# Shaping a nanobody against a Lysinibacillus acyl carrier protein

The target, an acyl carrier protein from Lysinibacillus: MDIREYVLTSLQEKHEIEKLENLDELNYVEEGYVDSFGLVQFVFDLEEQFNITFSDEEMMSKDFQIVGKLIQLIEDKLSNL

The starting binder, a 115-residue nanobody: QVQLQESGGGLVQAGGSLRLSCAVSGITFPVSKDYWYRQAPGKQRELVAIIMESETGLYADSAKGRFTISRDNTKNTVYLQMDNLKPEDTAVYYCNALLDSRHYWGQGTQVTVSS

Folding the sequences together gives this model.
């Protein structure tokens, strides 16, 4: 499945995305698409979908909360397999 | 082969306590993250608690203040201490371990809380 499509679809299932421009710059945590526990569940879903893992350091980073940077991180992990 | 075995389930009266264990075998290095899920009849599996590499625990709202997740790396075992149990806690409880870029599931242990 396309990485970008999966990420955006998963976030839209919880809330309608109101901002259609610069979705790559969207901070989905600060905008309320997930809370702290929801983030853990979202990470679990990503890890199972793409057969990858995220470290605690990555999960707590600001960049992890930004759609475009999260997608890039997933792409980087898949390229390093 | 990596195997996860849950234990400690059973029948308990409301207000009681249970301690679930998840023993991980067939590994050469510590588990990085552990999860407890549960599934009640007719409901979807839900995340109850997670223990991070840092040993920080995170909890679902339904579990906060009553459940405690912990890890003993010398035994490769993760625990879920469940206090002040309620009938709505009745479910099959599953552990999941994240190691070597893979999630592994146990077979589950039944917890039944009578009113």
């Amino acid at each position: 499945m396309d990485i970008r499509e999966y990420v955006l679809t998963s976030l839209q299932e919880k809330h309608e995305i109101e901002k259609l421009e610069n979705l790559d710059e969207l901070n989905y945590v600060e905008e309320g698409y997930v809370d702290s526990f929801g983030l853990v569940q979202f990470v679990f879903d990503l890890e199972e979908q793409f057969n990858i893992t995220f470290s605690d350091e990555e999960m707590m980073s600001k960049d992890f909360q930004i759609v475009g940077k999260l997608i890039q991180l997933i792409e980087d992990k898949l390229s390093n397999l | 082969q990596v195997q996860l075995q849950e234990s400690g389930g059973g029948l308990v009266q409301a207000g009681g306590s249970l301690r679930l264990s998840c023993a991980v075998s067939g590994i050469t290095f510590p588990v990085s993250k552990d999860y407890w899920y549960r599934q009640a009849p007719g409901k979807q599996r839900e995340l109850v608690a997670i223990i991070m590499e840092s040993e920080t625990g995170l909890y679902a709202d339904s579990a906060k203040g009553r459940f405690t997740i912990s890890r003993d790396n010398t035994k490769n075992t993760v625990y879920l201490q469940m206090d002040n149990l309620k009938p709505e806690d009745t479910a099959v409880y599953y552990c999941n371990a994240l190691l070597d870029s893979r999630h592994y599931w146990g077979q589950g242990t039944q917890v039944t809380v009578s009113s």

Residues are numbered sequentially along each chain, not by an antibody scheme. All structures and outcomes here come from computational prediction rather than measurement, so real binding may differ.

The target site combines hydrophobic helix residues (F37, V40, F44), acidic ones (E47, E48, D56) and a loop running from I52 to S55. At the start, binder Y35, Y37, N96, H103 and W105 surround target F44. Binder L47, L58 and A60 cover target F37, and binder I50 rests on target V40. Binder K33 forms a salt bridge with target D56, while binder E53 holds a like charge near that same aspartate.

## 1. K33Y

Binder K33, in CDR1, gives up the positive charge that pairs with target D56. K33Y brings a loss of predicted affinity, so the starting design remains the running best.

The variant cannot be placed on the target with confidence. Tyrosine is unable to form a salt bridge, which suggests that the charge matters here.

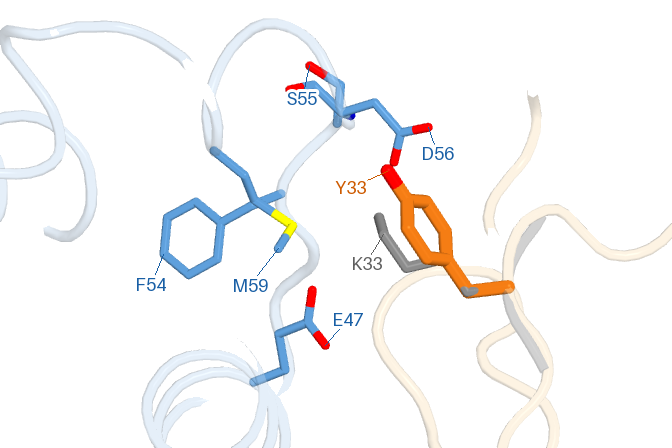
K33Y laid onto the earlier pose near target E47, F54, S55, D56 and M59, with the old side chain gray, the new one orange and target residues blue. Only one of the repeated predictions is pictured each time, with dashes for its possible hydrogen bonds; some don't hold up in repeat predictions, and the text doesn't count them.

## 2. Y35F + L58I + H103F

Binder Y35 and H103 both lie against target F44, with H103 also hydrogen bonding to target E47, and binder L58 touches target F37. With these substitutions, predicted binding drops, and none is kept.

No reliable pose emerges. The phenylalanines preserve aromatic rings but remove polar groups near an acidic residue, a plausible cost, although the blame cannot be assigned to any single substitution.

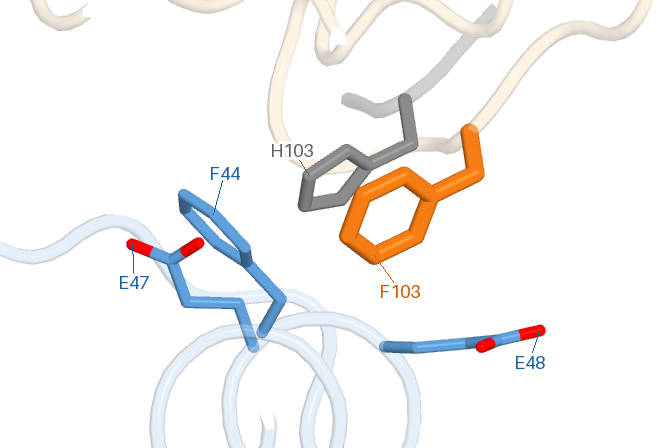
H103F beside target F44, E47 and E48.

## 3. L98I

Binder L98, in CDR3, only grazes target E47. The L98I variant is predicted to engage the target more strongly than the running best, and takes its place.

I98 makes the same marginal contact, but binder H103 now packs against target E47. Isoleucine branches closer to the backbone than leucine, so it may help indirectly by settling the shape of CDR3.

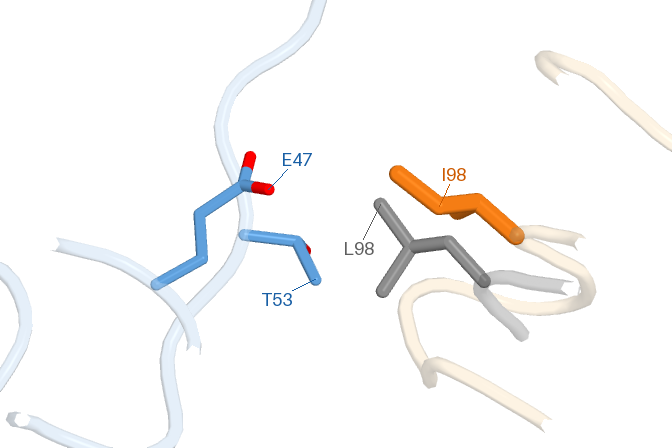
L98I with target E47 and T53.

## 4. M52F + L99I

Binder M52, in CDR2, rests on target V40, while binder L99, in CDR3, has no consistent partner. M52F + L99I is expected to strengthen the complex, and both substitutions are carried forward.

F52 touches target D56 as well as V40, and binder L47 also reaches V40. I99 still makes no lasting contact. A rigid ring may fill this space better than flexible methionine, but an indirect contribution from I99 cannot be excluded.

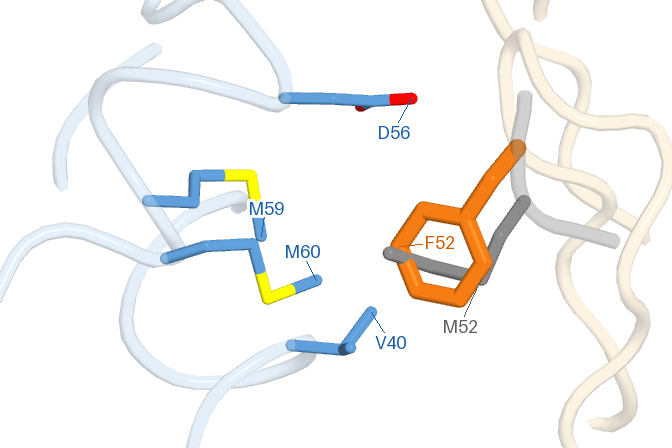
M52F among target V40, D56, M59 and M60.

## 5. Y35R

Binder Y35, in CDR1, belongs to the cluster around target F44. Predicted binding after Y35R is far worse than that of the running best, and the tyrosine stays.

The variant has no dependable pose. The likely problem is that a charged, flexible chain replaces a ring in a hydrophobic contact. An acidic target need not welcome positive charge everywhere.

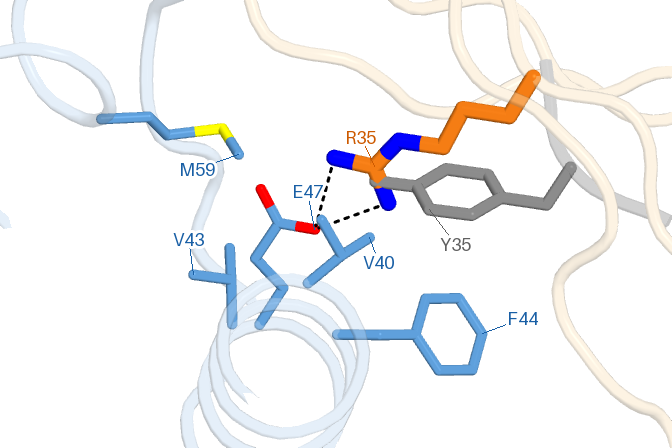
Y35R near target V40, V43, F44, E47 and M59.

## 6. F52W

Binder F52, which touches target V40 and D56, receives a larger ring system. With F52W, the binder likely ranks far below the running best, which stands.

W52 hydrogen bonds to the backbone of target F54 and lies against target S55, D56 and M59, and the pose shifts. Binder K33 trades its salt bridge with target D56 for one with E47, binder R45 loses its bridge to target E48, and binder L47 leaves target Q41. Tryptophan seems too bulky for the earlier arrangement, and new hydrogen bonds apparently do not repay the disruption.

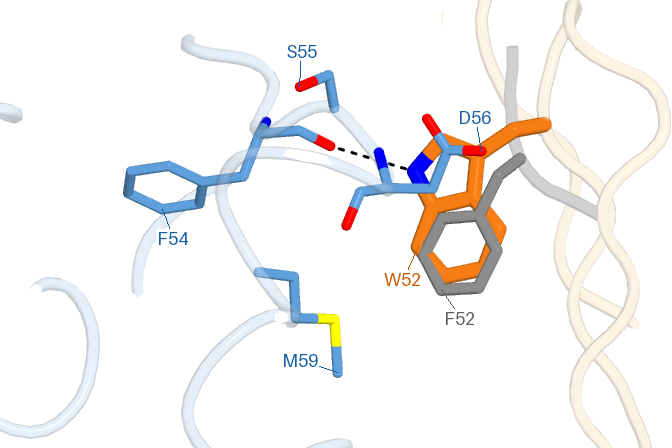
F52W with the old binder laid onto the new pose, beside target F54, S55, D56 and M59.

## 7. K33R

In the running best, binder K33 lies against target D56, forms a salt bridge with it and hydrogen bonds to the backbone of target F54. K33R yields a gain in predicted affinity and becomes the running best.

R33 keeps the backbone bond, bridges to both target E47 and D56, and touches target M59. Binder F52 gains target M60, while binder I98 loses its packing on target T53. Arginine's broad guanidinium group can probably span acids that lysine serves one at a time.

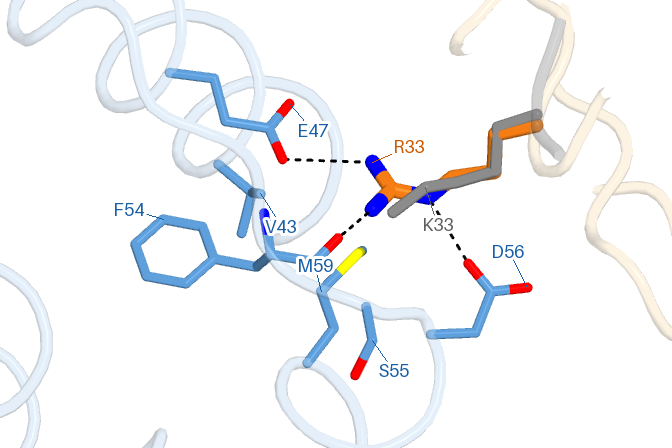
K33R among target E47, F54, D56 and M59.

## 8. L58K + S101E

Binder L58, in CDR2, now sits against target S36, and binder S101, in CDR3, hydrogen bonds through its backbone to target T53. With L58K + S101E, modelled binding holds about steady, and the running best is unchanged.

K58 hydrogen bonds to target S36 and lies along target F37, perhaps an even trade for leucine's packing. E101 keeps the backbone bond, which needs no particular side chain.

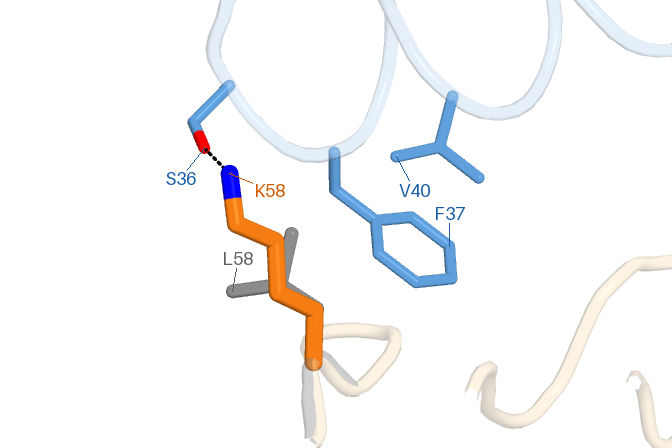
L58K beside target S36, F37 and V40.

## 9. E53R + L58K + S101E

Binder E53, in CDR2, touches target D56 and bonds to it through the backbone, despite their like charges. Binder L58 and S101 contact target S36 and T53 as before. This variant is predicted to engage the target about as strongly as the running best, and is not adopted.

R53 keeps the backbone bond but forms no salt bridge, and K58 and E101 behave as in variant 8. Binder Y37 gains a hydrogen bond to target Q41, and binder F52 reaches target M59. Since reversing the charge changes so little, the repulsion at position 53 is probably mild.

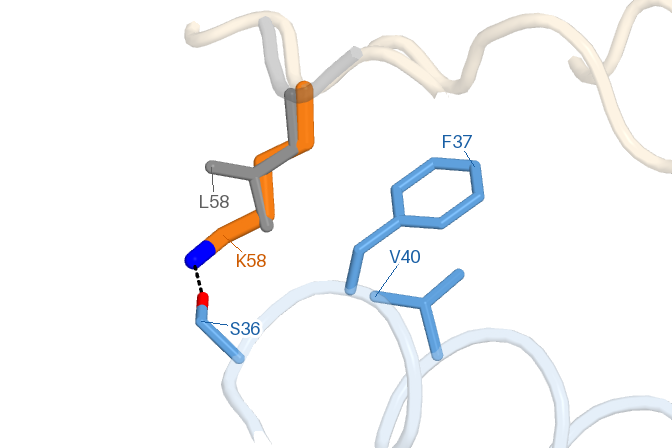
L58K in this combination, with target S36, F37 and V40.

## 10. I50L

Binder I50, in CDR2, makes a hydrophobic contact with target V40. I50L is expected to leave the complex about as stable as before, so isoleucine is retained.

L50 meets the same valine. This contact appears to accept either branching pattern in an aliphatic side chain of this size.

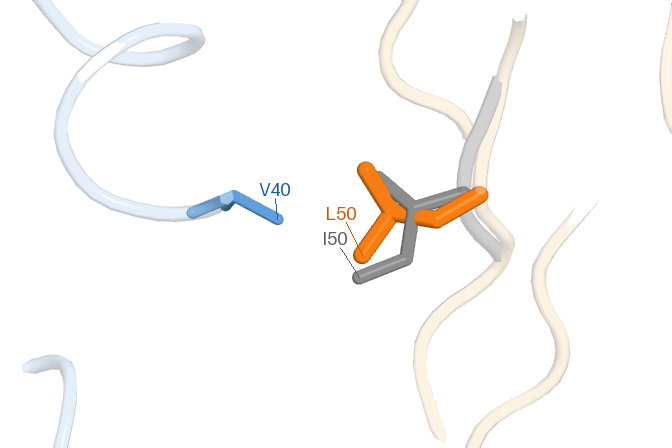
I50L against target V40.

## 11. T56P

Binder T56 lies in CDR2 and has no persistent contact with the target. Computed binding after T56P is worse than that of the running best, and the substitution is dropped.

P56 has no regular partner either, yet target D56 loses both its packing with binder F52 and its bond to the backbone of binder E53. Proline restricts backbone angles and lacks an amide hydrogen, so it may distort the loop that presents those residues.

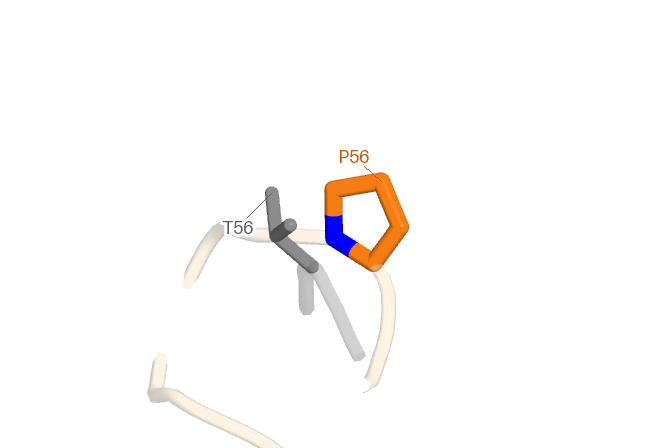
T56P, with no target residue close enough to be drawn.

## 12. R33K + F52H + H103Y

Binder R33 bridges target E47 and D56, binder F52 lies against target D56 and M60, and binder H103 contacts target F44 and E47. With all three replaced, the binder likely ranks far below the running best, and nothing is carried forward.

No trustworthy pose is available to explain this. Variant 7 suggests that returning to lysine costs something. A smaller, more polar ring at 52 and a longer side chain at 103 may add to the loss, but their shares are unknown.

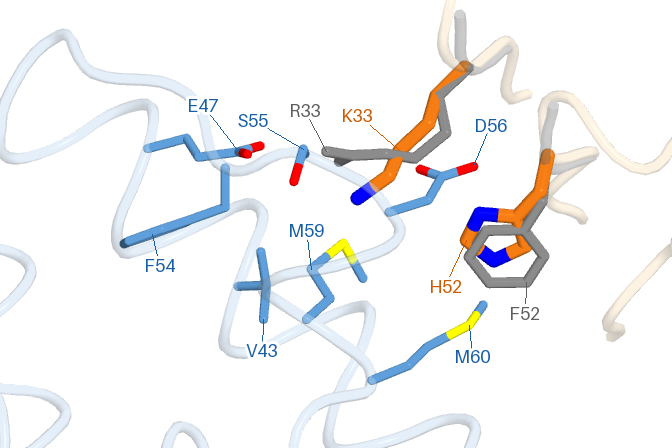
R33K + F52H laid onto the earlier pose, near target E47, F54, D56, M59 and M60.

## 13. D34T + L58K + S101E

Binder D34, in CDR1, has no stable target contact, while binder L58 touches target S36 and the backbone of binder S101 bonds to target T53. The combination gives a gain in predicted affinity, and all three substitutions enter the running best.

K58 hydrogen bonds to target S36, E101 keeps the backbone bond, and binder F52 gains target M59. L58K + S101E made little difference on this same background in variant 8, which points to D34T, at least in their company. T34 has no steady target contact to explain the gain. This position usually faces a nanobody's core, where removing a charge could stabilize the neighbouring R33 and Y35.

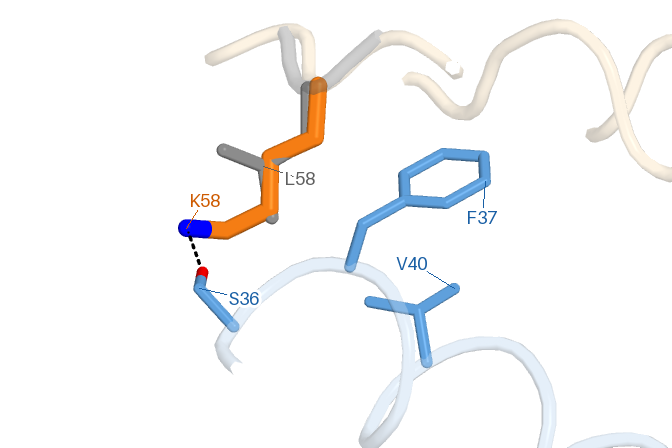
L58K shown with target S36, F37 and V40.

## 14. I50L

Binder I50 still rests on target V40 in the updated running best. With I50L on this background, predicted binding holds roughly steady, and I50 stays.

L50 preserves that contact, although binder R33 and E53 no longer pack against target D56. Those small rearrangements seem to cost little, in keeping with the tolerance seen in variant 10.

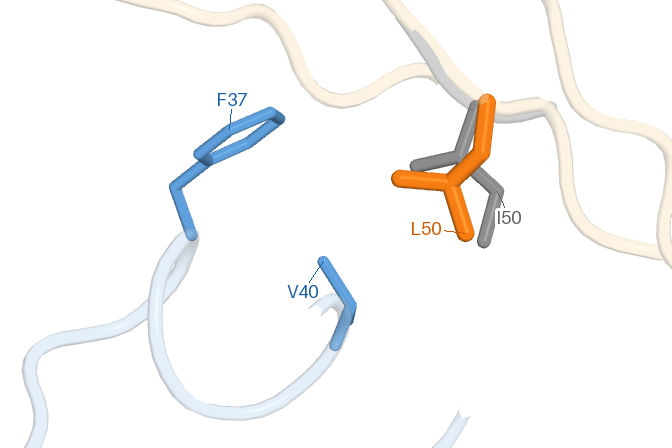
I50L near target F37 and V40.

## 15. S32M + Y35F + R102G

Binder S32 and R102 only brush target D56 and T53 respectively, whereas binder Y35 sits against target F44. This variant is predicted to engage the target far less strongly than the running best, and is set aside.

M32 grazes target S55, F35 still meets target F44, and G102 stays at the edge of target T53. Binder E101 loses its backbone bond to target T53, and binder E53 its packing on target D56. Glycine may loosen CDR3. The missing tyrosine hydroxyl may also matter, since variant 2 shares Y35F, but neither variant isolates it.

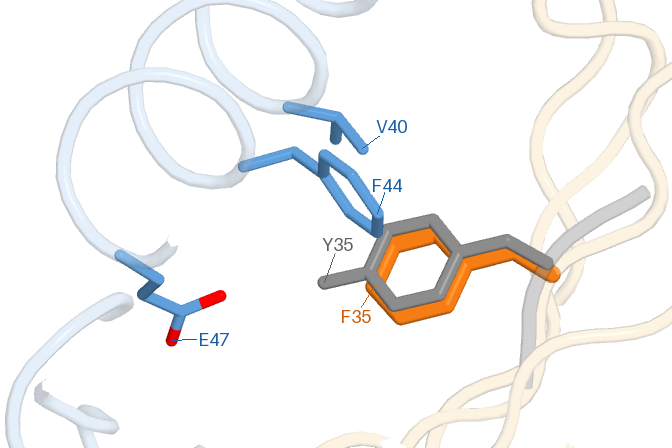
Y35F with target V40, F44 and E47.

## 16. I98W

Binder I98 now lies against target T53 in the loop. I98W is expected to weaken the complex, so the running best keeps isoleucine.

W98 reaches target S55 as well as T53. However, binder R33 and F52 both lose packing on target D56, and F52 also leaves target M59. The large ring probably gains its local contact at the expense of a closer fit nearby.

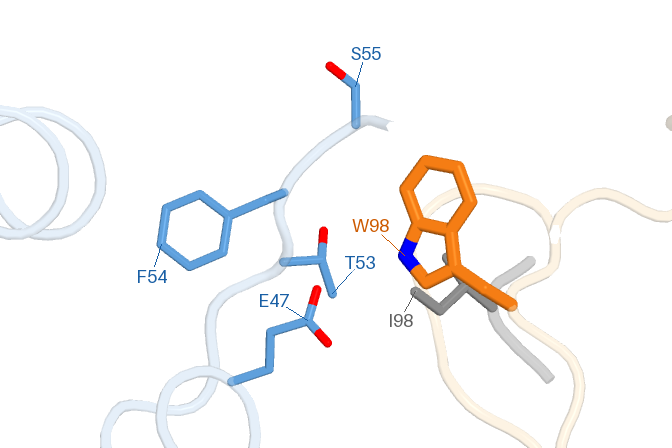
I98W beside target E47, T53, F54 and S55.

## 17. E53N + N96V + E101S

Binder E53 touches target D56 and bonds to it through the backbone, binder N96 lies against target F44, and the backbone of binder E101 bonds to target T53. Predicted binding after these substitutions is worse than that of the running best, and they are discarded.

Both backbone bonds survive, and V96 still meets target F44. N53 sheds the like charge but also the packing on target D56. These modest changes do not clearly explain the loss or identify its source.

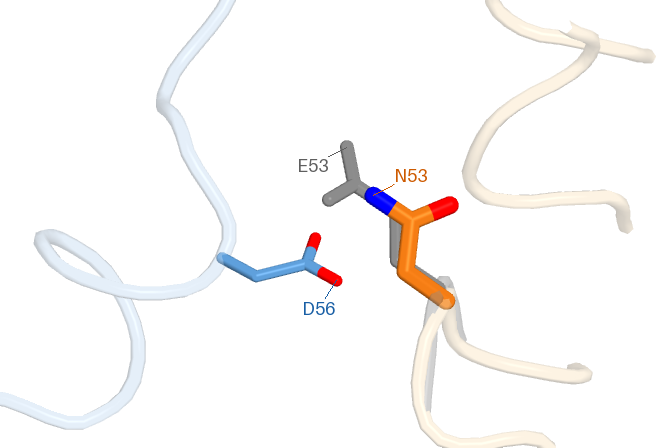
E53N next to target D56.

## The final design and what the target favors

Variant 13 is the overall best, with predicted binding far better than that of the starting design. It carries K33R + D34T + M52F + L58K + L98I + L99I + S101E.

Its sequence: QVQLQESGGGLVQAGGSLRLSCAVSGITFPVSRTYWYRQAPGKQRELVAIIFESETGKYADSAKGRFTISRDNTKNTVYLQMDNLKPEDTAVYYCNAIIDERHYWGQGTQVTVSS

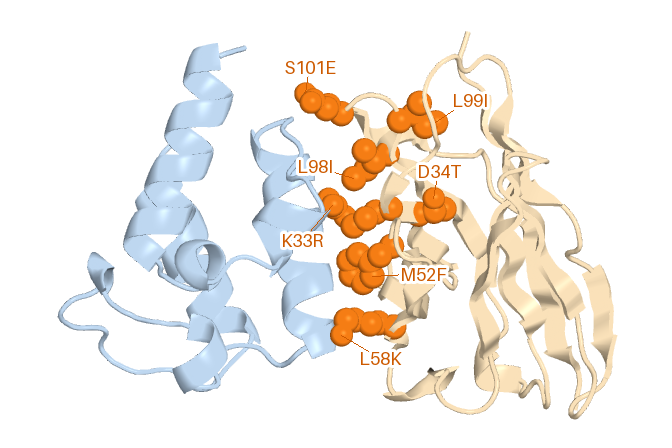
The whole final complex, with the target pale blue, the binder pale orange and side chains that differ from the start as orange spheres.

The predictions favor a largely aromatic cradle for target F44, formed by binder Y35, Y37, N96, H103 and W105, with tyrosine retained at 35. Beside it, binder L47, I50 and A60 give aliphatic cover to target F37 and V40, and leucine serves about equally well at 50.

Against the target's acids, they favor well-placed positive charge: binder R33 spans target E47 and D56, while binder R45 pairs with target E48. Phenylalanine at binder 52 fits against target D56, M59 and M60. Isoleucine at binder 98 and threonine at 34 appear to support the interface indirectly, whereas binder positions 53, 58 and 101 tolerate the charge changes of variants 8 and 9.

The predictions argue against tyrosine at binder 33, arginine at 35, tryptophan at 52 or 98, and proline at 56. They favor side chains that fit the existing pose and preserve its loops over bulkier ones that add a contact while disturbing their neighbours.